# A nanobody against dethiobiotin synthetase

How do you hold on to a patch of helices that offers mostly leucine, alanine and valine, with only scattered polar groups? That was the chemical problem posed by this site on dethiobiotin synthetase from Eggerthellaceae. Every structure and binding effect here came from a model's predictions, and none was measured.

The target sequence, possibly a single domain, was: MAAGGEASPAPFALLARAHIERLGVSKAEFCRRTLLSEKTYERIRYGRIADRPRPETVMQVCVGLGLPLPDAEELFNAAGYHLGGCVLHEAYRALLAQGGLTVYGCDAALRSLGLPPLARWAEEP

The starting nanobody was: EVQLVESGGGLVQPGGSLRLSCAASGSISNVIVMAWYRQAPGKGRELVAGIFGGTSPSYADSVKGRFTISRDNAKNTLYLQMNSLRPEDTAVYYCAFLIYNPERNEFVVYWGQGTLVTVSS

Backbone model:
């Protein structure tokens, strides 16, 4: 069952859980807004040993939960990333600063800029 | 709608310099990204440099230290200063603006026509 260490949840997971609880977002609503799988939700919400999420996953969480830029920066830092220092992460920062966005909208913007898309969609919306 | 017009391209020897300009006109509000791209023959279009969130310049690794992106807010003009040019910098250079349309809640990218830079000995 618990293979490996007895480590606390990663700082990213703890902070993401706090936002989910604060916002009162259900699993269904989380997945709908972030476009992340139920498996990913379960790992964030209840996992004991969290993998380091990809920057794309962190971005989807930030956008789906509607986090303002300071909260989004904190969540990226908790995952071990810094918004800035490269073209892609500066683009993330600019999109997050705009606010009021959807994951689809951000993904479309990244694609139109010729930058890596947010996710490997299993389905095309 | 936004119209973008590039200028400043030309033929230059390796080690030379050029300064590209991109003049923007039309409804220029809610600009999220201002960027220069380039496309060499037979290759895909790649982002060279961008100004993000109005103030944060960022560069592709291949041009860091040689190219400088800047803007003149009063004139709605984007610049690319290209120093220490190499033959591999030969390409058509395009400027692009990413603009947020709040009425449609969507992003739109506008492109210029391109200006050719040839670096040849």
């Amino acid at each position: 069952m618990a293979a490996g260490g007895e480590a606390s949840p990663a700082p990213f997971a703890l902070l993401a859980r706090a936002h989910i609880e604060r916002l009162g977002v259900s699993k269904a609503e989380f997945c709908r807004r972030t476009l992340l799988s139920e498996k990913t939700y379960e790992r964030i919400r209840y996992g004991r040993i969290a993998d380091r999420p990809r920057p794309e996953t962190v971005m989807q969480v930030c956008v789906g939960l509607g986090l303002p830029l300071p909260d989004a920066e904190e969540l990226f830092n908790a995952a071990g990333y810094h918004l800035g220092g490269c073209v892609l992460h500066e683009a993330y920062r600019a999109l997050l600063a705009q606010g009021g966005l959807t994951v689809y909208g951000c993904d479309a913007a990244l694609r139109s800029l010729g930058l890596p898309p947010l996710a490997r969609w299993a389905e095309e919306p | 709608e936004v119209q973008l017009v590039e200028s400043g391209g030309g033929l230059v020897q390796p080690g030379g310099s050029l300064r590209l300009s991109c003049a923007a006109s039309g409804s220029i509000s809610n600009v999220i990204v201002m960027a220069w791209y380039r496309q060499a023959p037979g290759k895909g279009r790649e982002l060279v440099a961008g100004i993000f969130g109005g103030t944060s310049p960022s560069y592709a690794d291949s041009v860091k230290g040689r190219f400088t992106i800047s803007r003149d807010n009063a004139k709605n003009t984007l610049y690319l200063q290209m120093n220490s040019l190499r033959p591999e910098d030969t390409a058509v250079y395009y400027c692009a603006f990413l603009i947020y349309n709040p009425e449609r809640n969507e992003f739109v990218v506008y492109w210029g026509q391109g200006t050719l830079v040839t670096v040849s000995s």

Numbering runs sequentially along each chain, without an antibody scheme. Every mutation was made in the binder, on the parent sequence, meaning the best design up to that point.

## Valine 33 to serine, phenylalanine 107 to methionine

Val33, in CDR1, rested on target Leu113, while Phe107, in CDR3, covered target Leu95, Leu101, Gly105 and Ala109. The serine and methionine form was predicted to grip far less tightly. No reliable pose emerged. Both mutations altered hydrophobic contacts, so either could have been responsible.

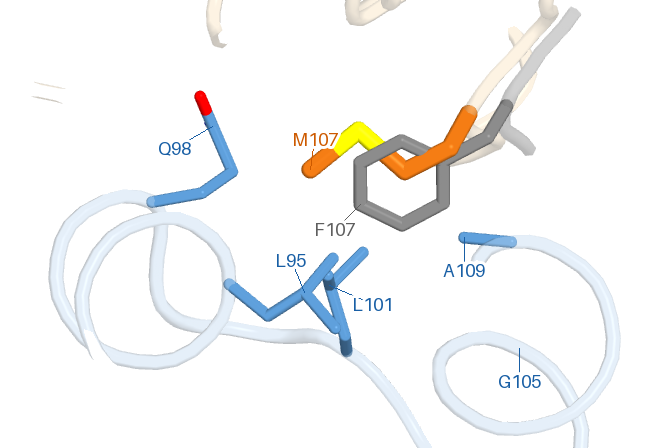
Phenylalanine 107 to methionine near target Leu95, Leu101 and Ala109, with the old side chain gray, the new one orange and the target blue. Here and below, any dashes link polar atoms that lie close in one sampled model; the text goes by what most predictions agree on, which may be fewer bonds.

## Valine 33 to tyrosine, glycine 53 to phenylalanine

Next, aromatic rings replaced Val33, on target Leu113, and CDR2's Gly53, which grazed target Ala94. This design fell far below the parent sequence in predicted binding. The model could not place it confidently, perhaps because of crowding at either position.

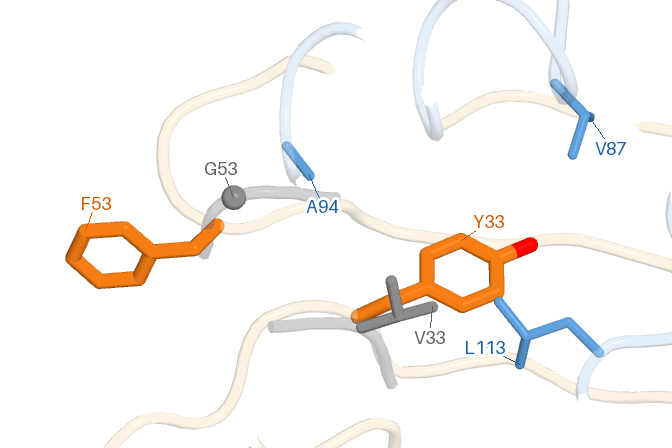
Valine 33 to tyrosine and glycine 53 to phenylalanine, with target Val87, Ala94 and Leu113.

## Phenylalanine 52 to leucine, tyrosine 100 to histidine

Phe52, in CDR2, lay across target Val87, Glu90 and Ala91, and Tyr100, in CDR3, met target Gln98 and Leu101. Substituting leucine and histidine sharply reduced predicted binding. The pose was uncertain. Both replacements were smaller and may have covered less surface.

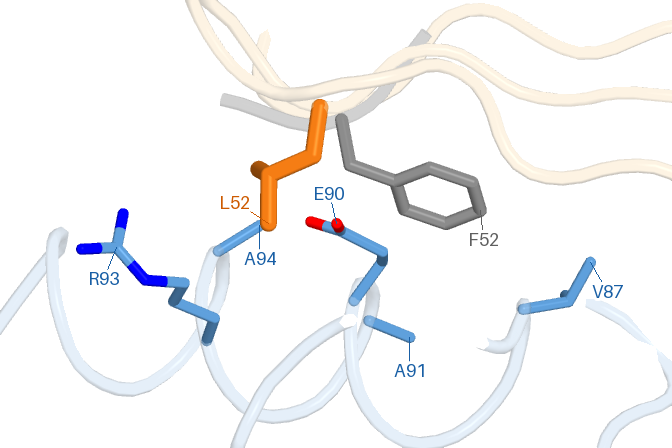
Phenylalanine 52 to leucine, laid onto the parent's pose near target Val87, Glu90 and Ala91.

## Glycine 53 to glutamate, valine 109 to glutamate

Gly53 skimmed target Ala94, and CDR3's Val109 leaned on target Ser112. The double glutamate form had a much weaker predicted grip and no dependable pose. Carboxylates are costly to take out of water, and this largely nonpolar site probably offered little compensation.

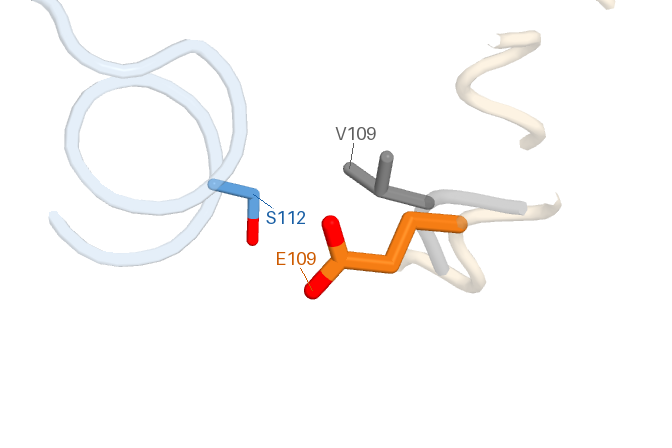
Valine 109 to glutamate beside target Ser112.

## Valine 33 to tryptophan

Here only Val33, the neighbor of target Leu113, changed. Carrying tryptophan, the binder greatly underperformed the parent sequence in modelled binding.

The indole reached target Val87, Ala91, Leu113 and Leu115, and other contacts formed nearby. But binder Phe52 lost target Val87, and binder Ser58 lost its hydrogen bond to that residue's backbone. The large ring seemed to buy its contacts by displacing its neighbors.

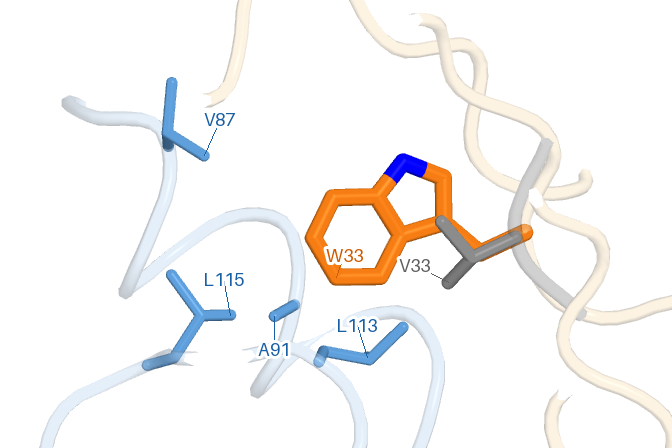
Valine 33 to tryptophan among target Val87, Ala91, Leu113 and Leu115.

## Phenylalanine 52 to leucine, serine 56 to leucine

Within CDR2, Phe52 spanned target Val87, Glu90 and Ala91, while Ser56 only brushed Glu90. Making both leucine cut predicted binding heavily. No convincing pose remained. This was the second such result involving Leu52, although it had never been tried alone.

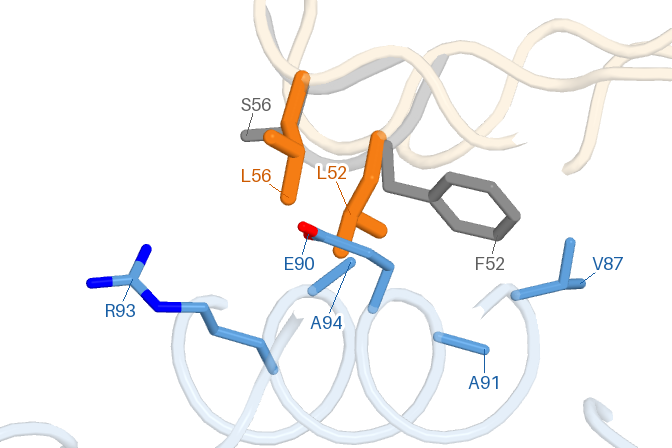
Phenylalanine 52 and serine 56 to leucine, laid onto the parent's pose near target Val87, Glu90 and Ala91.

## Isoleucine 32 to tryptophan

Ile32, in CDR1, sat against target Ala94 and Gln98. The tryptophan form was expected to hold on far less tightly. It kept both partners, while binder Phe107 slipped off target Gly105. The indole may have been too bulky, but the contacts hardly explained so large a drop.

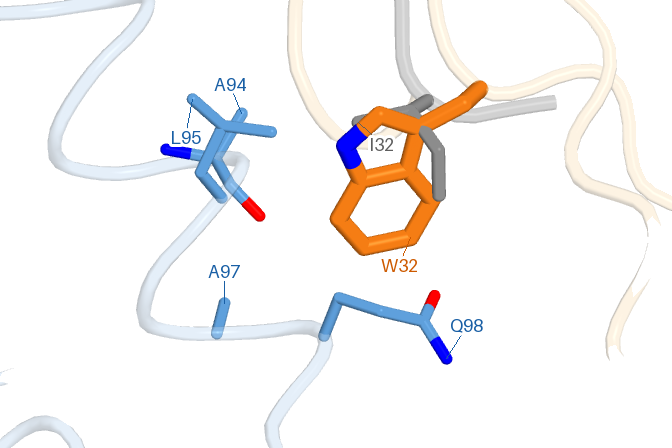
Isoleucine 32 to tryptophan near target Ala94, Leu95 and Gln98.

## Valine 33 to serine, valine 109 to threonine

These valines touched target Leu113 and Ser112, respectively. With serine and threonine in their places, the design trailed the parent sequence badly in predicted binding. Its placement was unresolved. Either hydroxyl might have disturbed nonpolar packing.

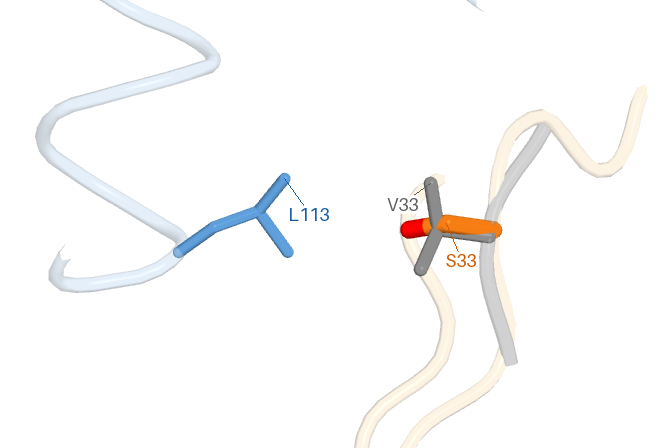
Valine 33 to serine, laid onto the parent's pose beside target Leu113.

## Isoleucine 32 to serine

Ile32, against target Ala94 and Gln98, now became serine. The mutation reduced predicted binding, though less than tryptophan had. Serine scarcely reached either partner, and binder Phe107 traded target Gly105 for Gln98. The position apparently needed some nonpolar bulk, within limits.

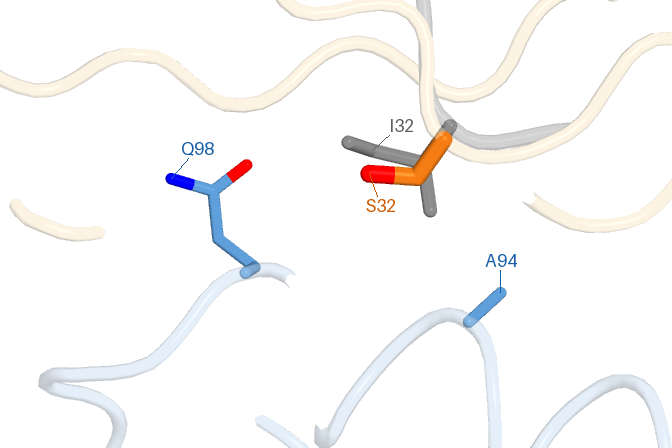
Isoleucine 32 to serine beside target Ala94 and Gln98.

## Phenylalanine 52 to valine

Phe52, lying over target Val87, Glu90 and Ala91, was then changed alone. The valine form gripped far less tightly in the prediction, with no trustworthy pose. A short, branched side chain probably could not span the helix surface as the flat ring had.

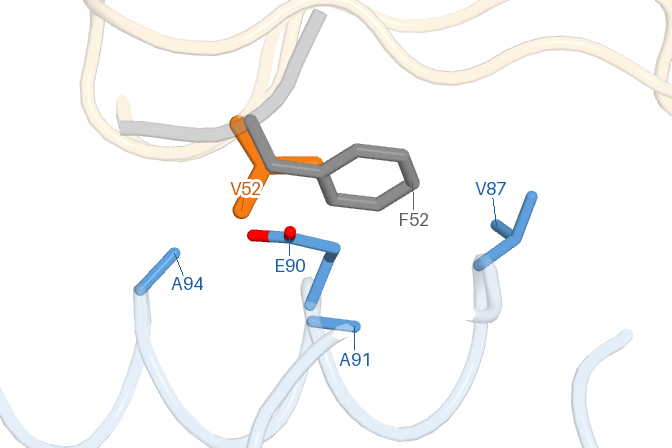
Phenylalanine 52 to valine near target Val87, Glu90 and Ala91.

## Phenylalanine 52 to alanine

Alanine reduced the same side chain, on the same target patch, to a methyl group. This binder ranked far beneath the parent sequence in computed binding, again without a credible pose. Every aliphatic replacement at 52 had now fared alike, suggesting that the ring anchored the interface.

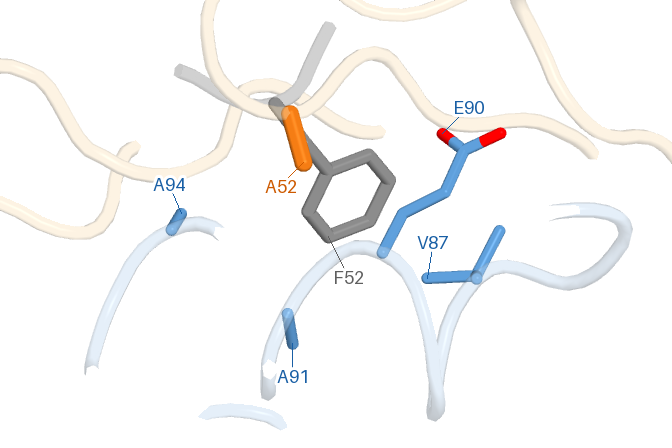
Phenylalanine 52 to alanine near target Val87, Glu90 and Ala91.

## Tyrosine 100 to phenylalanine

This mutation removed the hydroxyl from Tyr100, which contacted target Gln98 and Leu101. It left predicted binding about unchanged. Phenylalanine kept both contacts, so the ring presumably did the work. The parent sequence retained tyrosine.

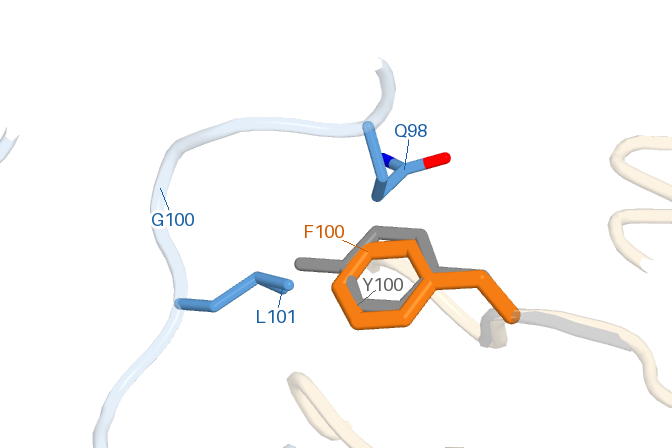
Tyrosine 100 to phenylalanine beside target Gln98 and Leu101.

## Phenylalanine 107 to tyrosine

Conversely, a hydroxyl was added to Phe107, amid target Leu95, Leu101, Gly105 and Ala109. The tyrosine form was predicted to grip less tightly and was set aside. Its contacts were the same and gave no explanation, though a hydroxyl may have been costly in such greasy surroundings.

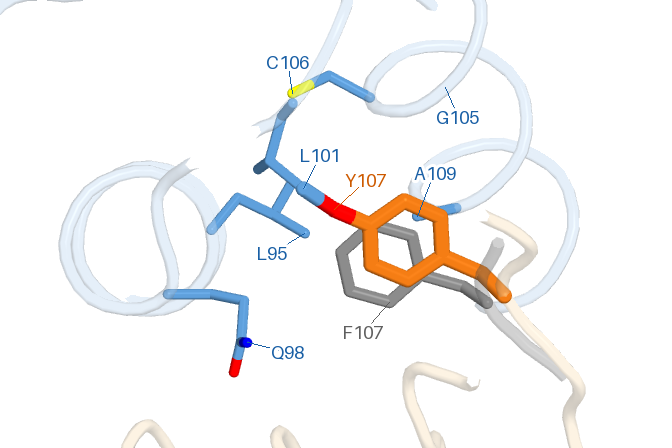
Phenylalanine 107 to tyrosine among target Leu95, Leu101, Gly105 and Ala109.

## Serine 58 to alanine

Ser58, in CDR2, touched target Val87 and Glu90 and hydrogen-bonded to the Val87 backbone. Carrying alanine, the binder outperformed the parent sequence in predicted binding and took its place.

The hydrogen bond disappeared, but both packing contacts survived. A buried hydroxyl must give up its bonds to water, and this one may never have repaid that cost. A methyl group plausibly suited Val87 better.

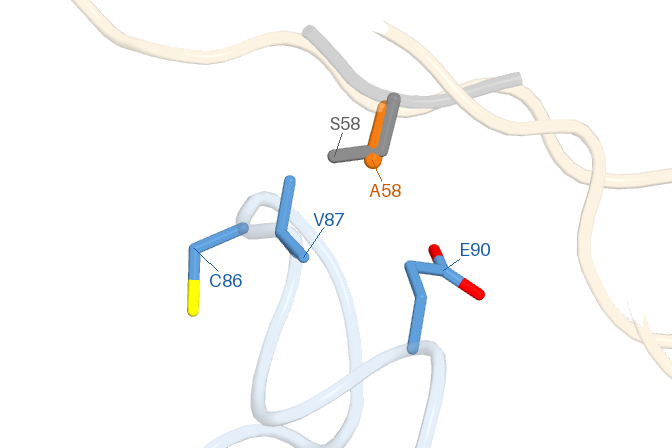
Serine 58 to alanine beside target Cys86, Val87 and Glu90.

## Isoleucine 32 to phenylalanine, valine 109 to methionine

With Ala58 in place, the mutations fell on Ile32, against target Ala94 and Gln98, and Val109, against target Ser112. Together, phenylalanine and methionine boosted predicted binding, and both entered the parent sequence.

Phe32 kept target Ala94 and exchanged Gln98 for Leu95, which binder Phe107 relinquished. Met109 kept target Ser112 and extended to Leu113. Each new side chain thus found a leucine, a likely hydrophobic gain, but neither was tested separately.

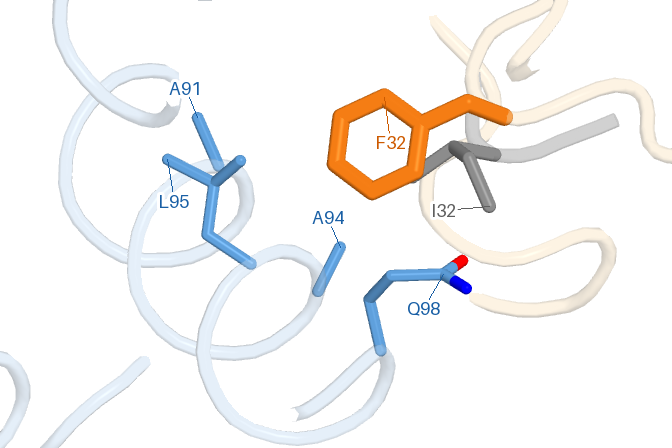
Isoleucine 32 to phenylalanine near target Ala94, Leu95 and Gln98.

## Phenylalanine 32 to methionine, serine 56 to asparagine

Phe32 now lay on target Ala94 and Leu95, and Ser56 lay just within reach of target Glu90. The methionine and asparagine form was predicted to grip about as tightly, so the parent sequence stood.

Met32 kept both partners, Asn56 touched and hydrogen-bonded to target Glu90, and binder Phe107 regained target Leu95. Both mutations may have been neutral, or their effects may have cancelled.

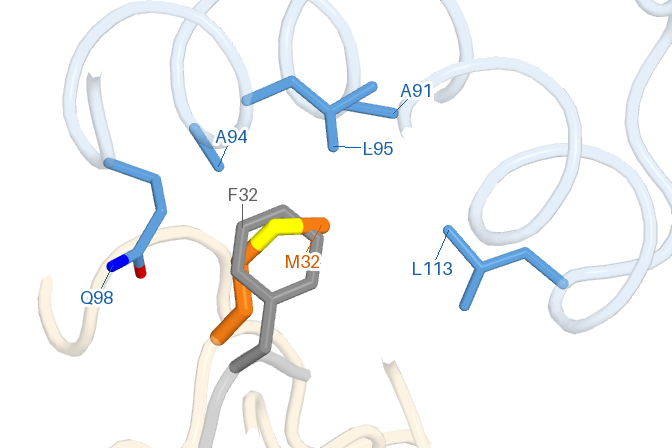
Phenylalanine 32 to methionine near target Ala94, Leu95 and Gln98.

## The resulting binder

The best design combined serine 58 to alanine, isoleucine 32 to phenylalanine and valine 109 to methionine. Its predicted binding was far better than the start's, with a confidently modelled interface.

Its sequence was: EVQLVESGGGLVQPGGSLRLSCAASGSISNVFVMAWYRQAPGKGRELVAGIFGGTSPAYADSVKGRFTISRDNAKNTLYLQMNSLRPEDTAVYYCAFLIYNPERNEFVMYWGQGTLVTVSS

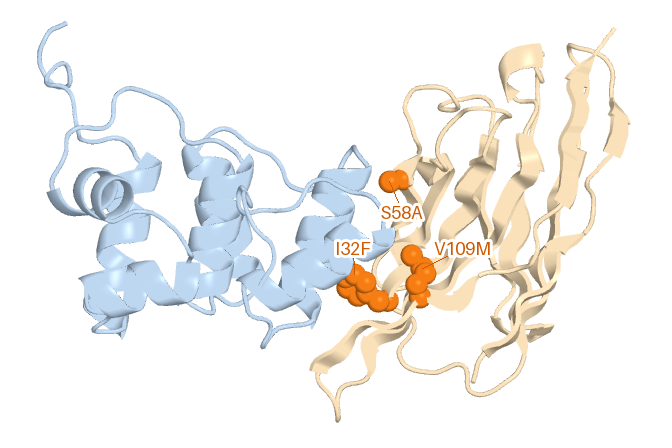
The whole final complex, with the target pale blue, the binder pale orange and the mutated side chains as orange spheres.

## What this target asked of a binder

The predictions favored closely fitted nonpolar side chains. Around target Val87 and Glu90, that meant the ring of binder Phe52 and a small Ala58, supported by framework Leu47. Around target Leu113, it meant a compact Val33, Leu98 and probably the longer reach of Met109. Target Leu101 suited phenylalanine at binder 107 and either tyrosine or phenylalanine at 100. Target Ala94 and Leu95 accepted phenylalanine, and apparently methionine, at binder 32.

Framework Tyr37 and Lys64 hydrogen-bonded to the backbones of target Leu113 and Gly85, respectively, though neither was varied.

The predictions disfavored shrinking binder position 52, tryptophan at 32 or 33, and hydroxyls at 32, 58 or 107. Glutamates at 53 and 109 fared poorly as a pair. At this site, an extra contact or hydrogen bond was no guarantee of better predicted binding.